Student: The target is ribose 5-phosphate isomerase B from an Armatimonadota bacterium: MRVAFGCDHAGVVLREPIAQALAELQVEVEDFGTFEGAPVDYCLYAEPVARAVASGEAELGILACGTGVGMAIAANKVPGAYAAHASDPYTARMAREHNGANILALGGRVVGAGLAQDIVRAFVTAQPSTDERHARRRRQFRELERRALQGGR

The starting binder is this nanobody: QVQLVESGGGSVQAGGSLRLSCAASGRTLSESNAAWFRQAPGKERENVAVITRRGGNPYYAESVKGRFTISRDNAKNTVYLQMNSLKPEDTAVYYCAAVRLLLTIGSPYTRLQYWGQGTQVTVSS

Predicted starting complex, target first:
């Protein structure tokens, strides 16, 4: 499994706990930065992670900023990226299982190291449900996206 | 098997410039993030610069920012470190690394997959 990772300066604090969780899961990672705490614009990291996931170069993405909210919004502007913000492992698991999220967004000012690891493990190890109820709703997401791209301004 | 080879080291006077190269057999560098590290005698190895696989958003250690530039040529499977305005404090063995795991600044050894043998840079006063 290949995971794309990106963060802004406020997400840098989560790099080590996330790295440990992903190594324990034996996940290969493409790291898009940022690497240290000087302020950066999070869209510069959200977009390439989202594009790597949408193209299939990475199976999943993980984005971290101060709250995770901005990363989720930015990633969701890329067609084929379905980012979910989560601050607890249950939401992260359900985002994968029921909603078919392929990108997790979380906040370095919100969650501590241990919770970040639990959230990441829950997201990465979850399997998308094959239940038709959830599959139908995932198709509805794709249809909404398709209409927006065809000039549904 | 993948091997990284650094070159371009040497002796230079303070204020001078050197350009380091890191070449790989195979596609290791073109398929991974790359980093330069350095280790002065009696000191811990420290990260100097990082460039992503795709070439964007390089990182530089504060001690070299504005003086060093990391770049890559994926067609040649090569990464470079242009070192300008060199100071005696820059004297170290410089190592190239191919990084396929999440890099944690300040703990360089546990997440890197491939290292070069190193090239000596000596800056005299």
């Amino acid at each position: 499994m290949r995971v794309a990772f990106g963060c802004d300066h406020a997400g840098v604090v989560l790099r080590e706990p996330i790295a440990q969780a992903l190594a324990e899961l034996q996940v290969e990672v493409e790291d898009f930065g940022t690497f240290e705490g000087a302020p950066v614009d999070y869209c510069l990291y959200a977009e390439p992670v989202a594009r790597a996931v949408a193209s299939g170069e990475a199976e999943l993405g993980i984005l971290a900023c101060g709250t995770g909210v901005g990363m989720a919004i930015a990633a969701n502007k890329v067609p084929g990226a379905y980012a979910a913000h989560a601050s607890d492992p249950y939401t992260a698991r359900m985002a994968r299982e029921h909603n078919g999220a392929n990108i997790l967004a979380l906040g370095g000012r919100v969650v501590g190291a241990g919770l970040a690891q639990d959230i990441v493990r829950a997201f990465v190890t979850a399997q998308p449900s094959t239940d038709e109820r959830h599959a139908r709703r995932r198709r509805q997401f794709r249809e909404l996206e398709r209409r927006a791209l065809q000039g549904g301004r | 098997q993948v091997q990284l080879v650094e070159s371009g080291g040497g002796s230079v006077q303070a204020g001078g410039s050197l350009r380091l190269s890191c070449a790989a057999s195979g596609r290791t560098l073109s398929e991974s993030n790359a980093a330069w590290f350095r280790q002065a005698p009696g000191k811990e190895r420290e990260n100097v610069a990082v460039i992503t696989r795709r070439g964007g958003n390089p990182y530089y250690a504060e001690s070299v920012k504005g003086r060093f530039t990391i770049s890559r040529d994926n067609a040649k499977n090569t990464v470079y470190l242009q070192m300008n305005s060199l100071k005696p404090e820059d004297t170290a063995v410089y190592y190239c690394a191919a990084v396929r795991l999440l890099l944690t600044i300040g703990s360089p050894y546990t997440r890197l997959q491939y290292w070069g043998q190193g090239t000596q840079v000596t800056v005299s006063s």

The structures and binding changes discussed here are all computed predictions, not laboratory measurements.

With the starting binder as the reference, what does L102K do?

Tutor: It scores below the reference. In CDR3, L102 nestles against the target's F5, R15, I18, A19, V29 and D31. Lysine finds no lasting contact, and the binder docks differently. This largely nonpolar patch is probably a poor home for a charge.

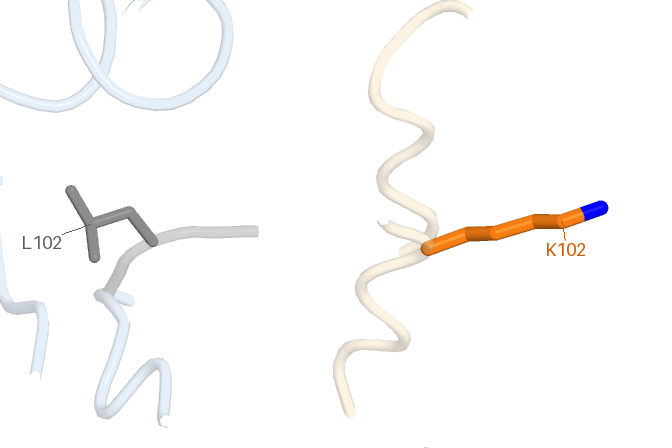
L102K, with the old binder overlaid on the new pose, the old side chain gray and the new orange; target residues, blue in close-ups, are too distant to appear. These views use one predicted model apiece and draw its polar contacts as dashes; the text counts only contacts that most of the models share.

Student: What about R54S, in CDR2?

Tutor: This also scores below the reference. R54 forms salt bridges with the target's E30 and E57 and rests against its F32. Serine has neither the charge nor the reach for that, which may be why the variant has no reliable pose.

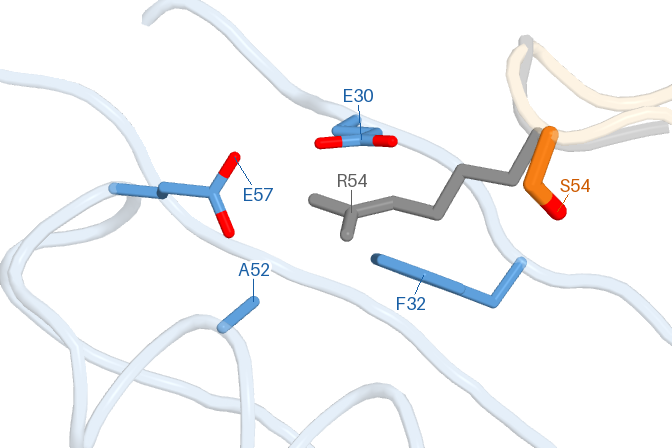
R54S, overlaid on the earlier pose, with target E30, F32, A52 and E57.

Student: And L103A, in CDR3?

Tutor: It comes in below the reference. The backbone of L103 hydrogen-bonds to target R15 and D31, whereas alanine, in a different pose, holds no contact. Alanine has the same backbone groups, so the leucine side chain may help position the loop.

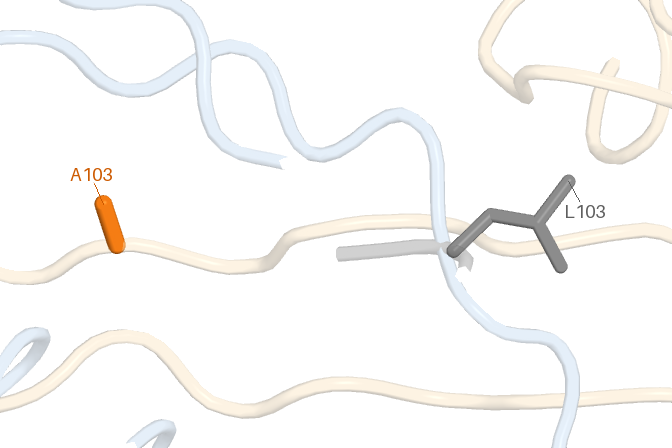
L103A, with the old binder overlaid on the new pose and no target residue near enough to draw.

Student: How does T52I fare?

Tutor: Below the reference. T52, in CDR2, touches both F32 and F35 on a target loop. Isoleucine keeps only F32, and the binder sits differently, suggesting that the extra bulk fits poorly.

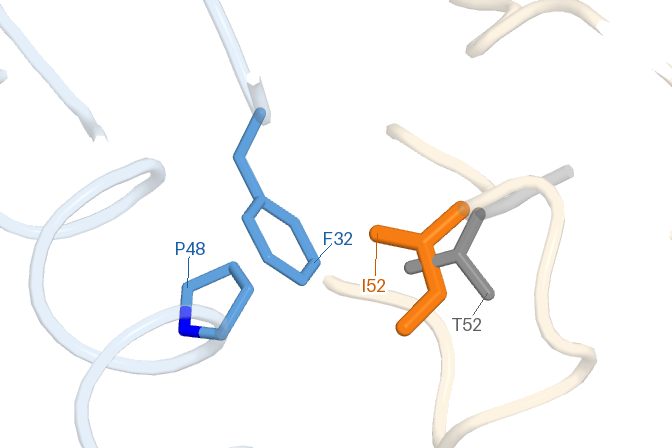
T52I, with the old binder overlaid on the new pose, beside target F32 and P48.

Student: And T52S at the same position?

Tutor: Serine scores below the reference too. It makes no stable contact, and the pose shifts. Binder Y109 gains contact with target E16, but binder R54 and T104 lose their packing against target F32 and E16, respectively. With larger and smaller replacements both falling short, threonine's size seems to suit this spot.

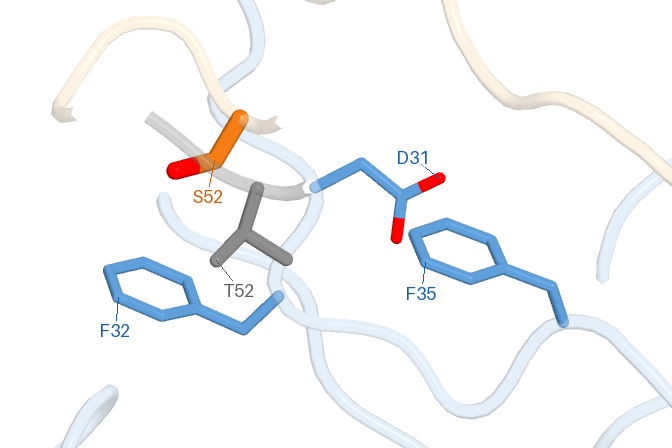
T52S, with target D31, F32 and F35.

Student: What happens with E31F/V50A/Y59R?

Tutor: The combination scores far below the reference. Binder E31, in CDR1, has no regular partner, but in CDR2 both V50 and Y59 lie against target F35, and Y59 also touches and hydrogen-bonds to target E36. The variant cannot be placed reliably. Weaker packing around F35 is plausible, though no single mutation can be blamed.

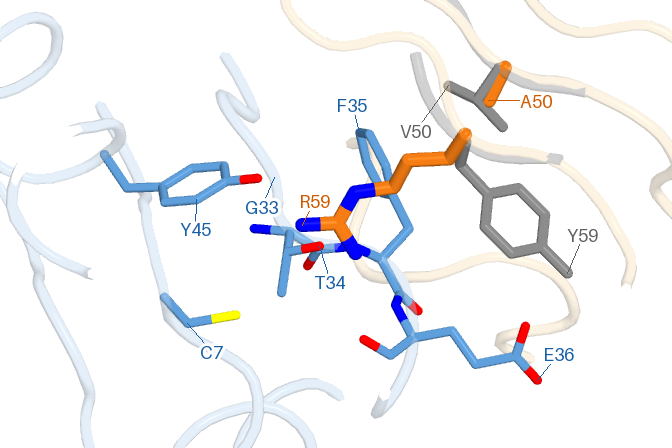
Y59R and V50A, overlaid on the earlier pose, with target residues including T34, F35, E36 and Y45.

Student: What about V50A/R54Y/Y59F?

Tutor: That lands far below the reference, with an uncertain pose. These CDR2 mutations shrink a side chain touching target F35, remove the charge paired with target E30 and E57, and delete a hydroxyl able to bond with target E36. Any of these could matter.

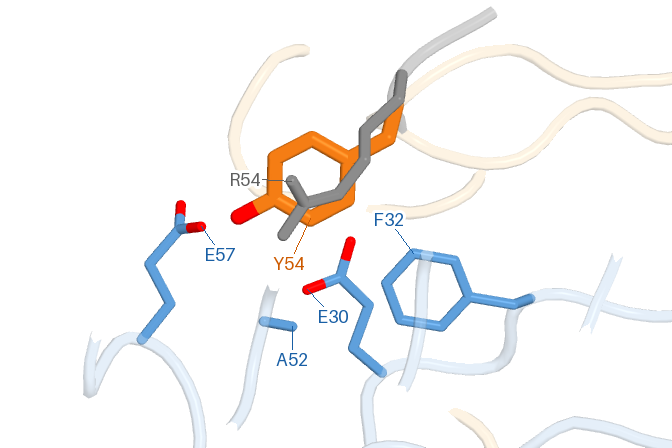
R54Y, overlaid on the earlier pose, with target E30, F32, A52 and E57.

Student: Where does N57R/R100S/L102W come out?

Tutor: Below the reference. Beforehand, N57 in CDR2 leans on target Y45, R100 in CDR3 grazes target V29, and L102 occupies the nonpolar patch. Tryptophan might be too large there, but without a dependable pose or separate mutations, the cause stays open.

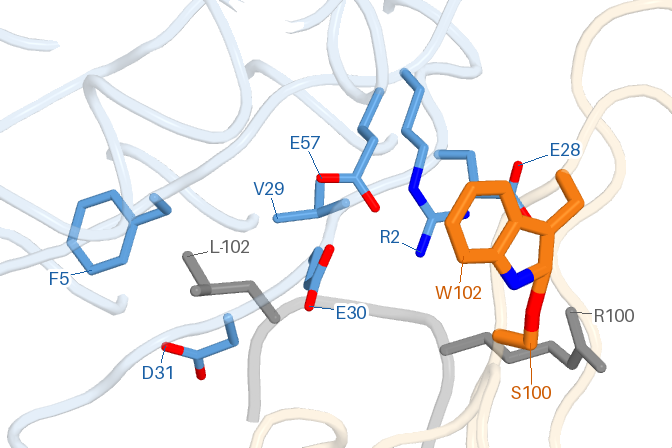
L102W and R100S, overlaid on the earlier pose, with target residues including F5, E28, V29 and D31.

Student: What does L103Y do?

Tutor: It scores below the reference. The backbone bonds to target R15 and D31 disappear. In a different pose, tyrosine instead touches target A23 and hydrogen-bonds to its backbone, which apparently does not compensate.

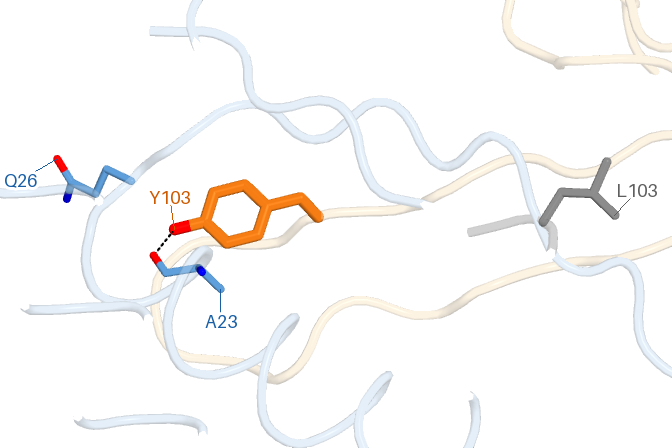
L103Y, with the old binder overlaid on the new pose, beside target A23 and Q26.

Student: And Y59K?

Tutor: This step falls far below the reference, with no trustworthy pose. Lysine might seem a natural partner for target E36, but tyrosine already hydrogen-bonds to it while lying against both it and target F35. A flexible, charged chain probably cannot replace that ring.

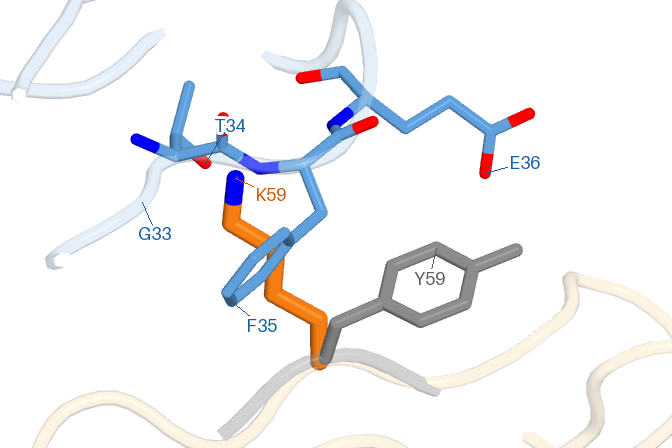
Y59K, overlaid on the earlier pose, with target G33, T34, F35 and E36.

Student: How about T104S, in CDR3?

Tutor: It scores above the reference and replaces it. Threonine touches and hydrogen-bonds to target E16; serine keeps a hydrogen bond and adds another through its backbone. As the pose shifts, binder R100 pairs backbones with target D31, and binder L101 meets target F5 and D31, while binder L102 leaves target F5, I18 and A19. Losing a methyl group may let the loop settle differently.

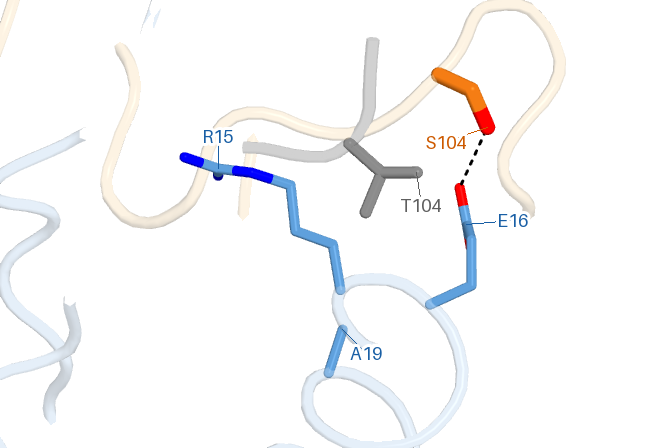
T104S, with target R15, E16 and A19.

Student: With S104 in place, what does L103D do?

Tutor: It scores far below the new reference, where L103 rests against R15, E16 and A19 on a target helix. No clear pose emerges. Aspartate removes nonpolar surface and could bring a negative charge near target E16, both plausible penalties.

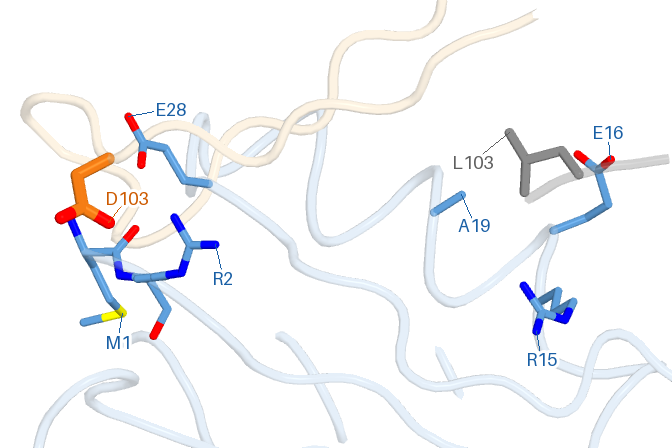
L103D, overlaid on the earlier pose, with target residues including R15, E16 and A19.

Student: What comes of L101G/L102I/S107N?

Tutor: This CDR3 trio scores above the reference, and all three mutations carry forward. L101 gives up its packing, and glycine makes a backbone-to-backbone hydrogen bond with V29 on a target strand. Position 102 trades backbone bonds to target R15 and D31, and contact with F35, for the patch formed by F5, R15, I18, A19, V29 and D31. N107 only brushes target E16, to which S107 hydrogen-bonds.

In the shifted pose, CDR2 gains contacts with target F32, L44 and Y45, although binder R100 loses its bond to target D31. Glycine's flexibility may help seat the isoleucine, but their contributions are not separated.

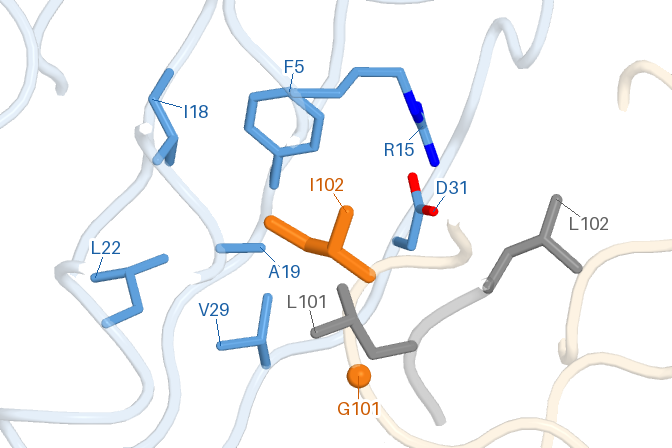
L102I and L101G, with the old binder overlaid on the new pose, among target residues including F5, I18, A19 and V29.

Student: What about N33F, in CDR1?

Tutor: It drops far below the reference. N33 hydrogen-bonds to the backbone of target D31. Phenylalanine is bulkier and its ring cannot make that bond, which may explain why the variant has no convincing placement.

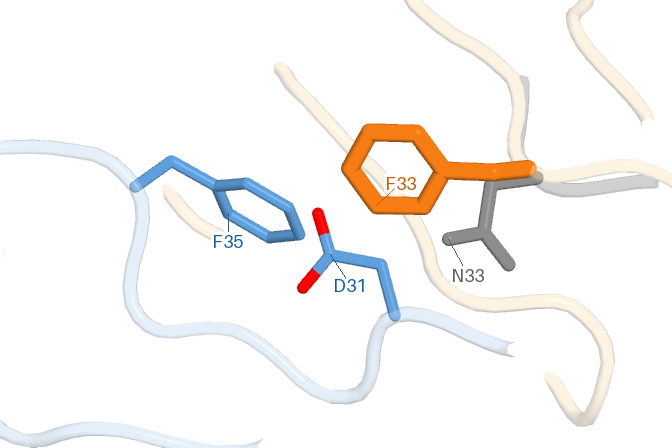
N33F, overlaid on the earlier pose, with target D31 and F35.

Student: And G55I, in CDR2?

Tutor: This scores above the reference and becomes the new one. Glycine has no consistent contact, whereas isoleucine reaches L44 and Y45 on a target helix, probably burying useful nonpolar surface. Binder R53 also gains a salt bridge to target E57. Binder N57 moves its packing from target Y45 to F35 and loses its bond to L44, while binder I105 lets go of F35.

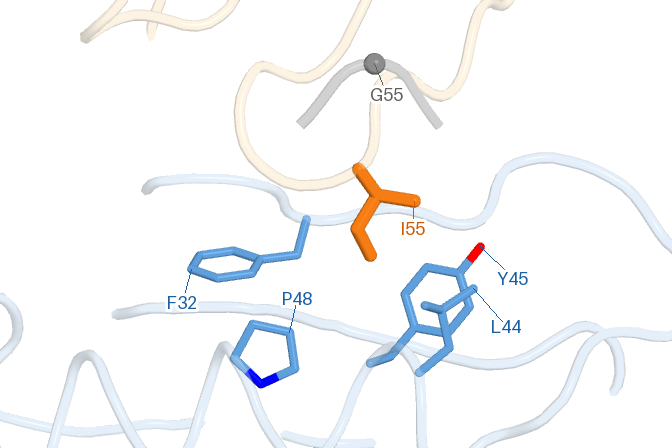
G55I, with the old binder overlaid on the new pose, beside target F32, L44, Y45 and P48.

Student: How does Y59R/G101S/L103Q compare?

Tutor: It scores far below the reference, and its pose is unresolved. Binder Y59 and L103 both touch target F35, L103's backbone bonds to target R15 and D31, and G101 bonds to target V29. More polar neighbors may suit F35 poorly, consistent with Y59K, but this step cannot apportion the loss.

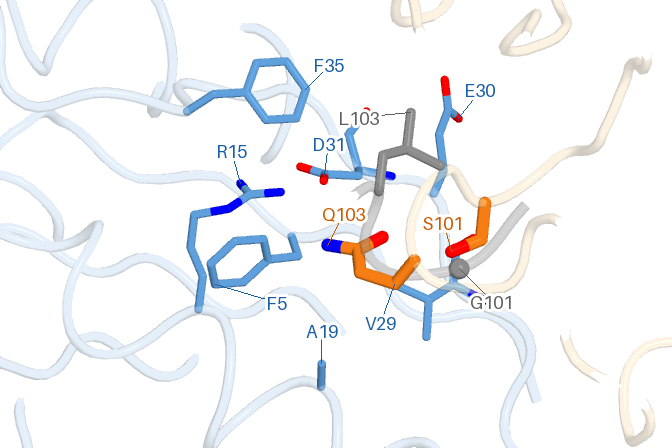
L103Q and G101S, overlaid on the earlier pose, with target residues including R15, V29, D31 and F35.

Student: What about P58T/G101V/R111P?

Tutor: Also far below the reference, with no reliable pose. P58 in CDR2 only skims target F35, as R111 in CDR3 does target E28. Valine could disturb the backbone bond between binder G101 and target V29, while removing or adding proline could reshape either loop. The contacts do not settle which.

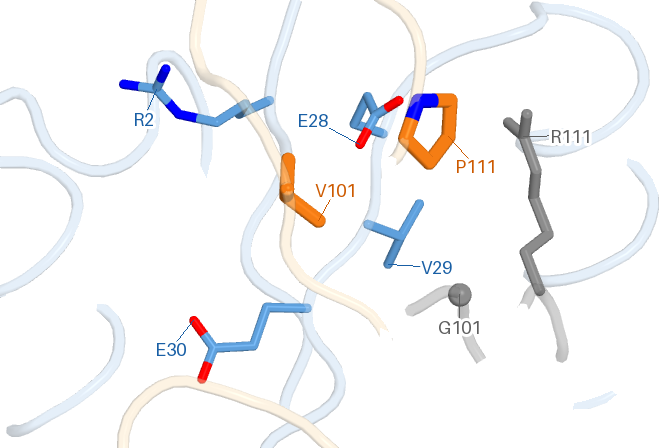
G101V and R111P, overlaid on the earlier pose, with target R2, E28, V29 and E30.

Student: What does I55L do?

Tutor: It scores far below the reference. Leucine touches target Y45 and P48 instead of L44 and Y45. Binder T52 loses target F32, and binder N57 loses both its contact with target F35 and its hydrogen bond to Y45, though binder Y59 and I102 gain contacts. Side-chain branching may matter, but these exchanges hardly explain so large a drop.

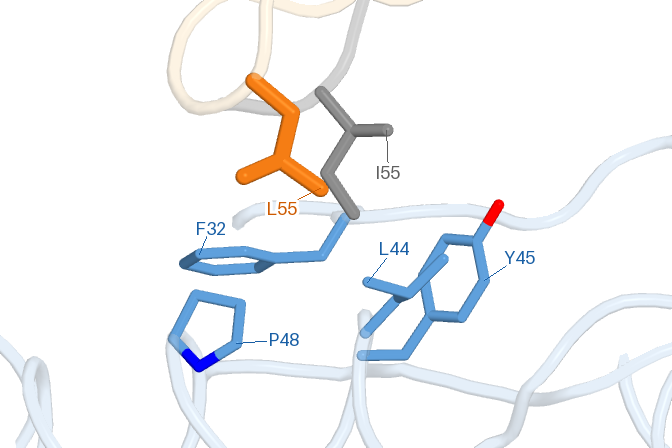
I55L, with target F32, L44, Y45 and P48.

Student: Which design is best overall?

Tutor: The one carrying G55I/L101G/L102I/T104S/S107N, which scores far above the start and has a confidently predicted interface: QVQLVESGGGSVQAGGSLRLSCAASGRTLSESNAAWFRQAPGKERENVAVITRRIGNPYYAESVKGRFTISRDNAKNTVYLQMNSLKPEDTAVYYCAAVRGILSIGNPYTRLQYWGQGTQVTVSS

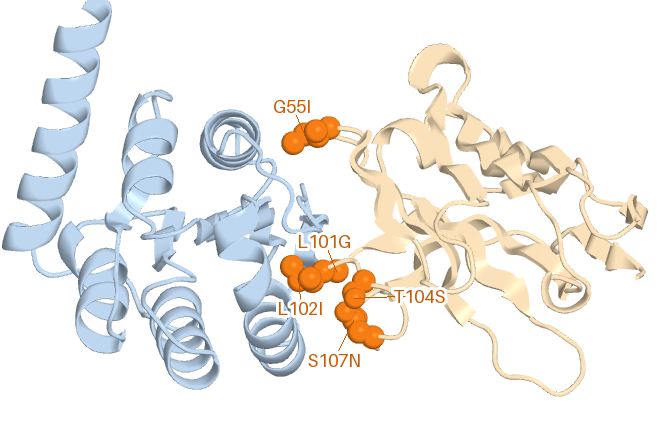
The final complex, with the target pale blue, the binder pale orange and side chains that differ from the start as orange spheres.

Student: What does this target want from a binder?

Tutor: The predictions favor closely fitted nonpolar contacts in three places. Binder I102 covers target F5, A19 and V29. Binder V50, T52, N57, Y59 and L103 surround target F35. Binder I55 meets target L44 and Y45, where isoleucine is strongly preferred to leucine.

They also favor positive side chains facing the target's acids: binder R53 and R54 pair with target E30 and E57, binder R100 with target E28, and framework K65 with target E36. Hydrogen bonds link binder N33 to target D31, the G101 backbone to target V29, and the L103 backbone to target R15 and D31. Binder Y109 lies along the target helix from E16 to A23, and serine is favored over threonine at binder position 104.

On the binder, the predictions argue against lysine at 102 or 59, a bulky ring at 33, losing the arginine at 54, resizing T52, and exchanging L103 for a small, acidic or aromatic residue.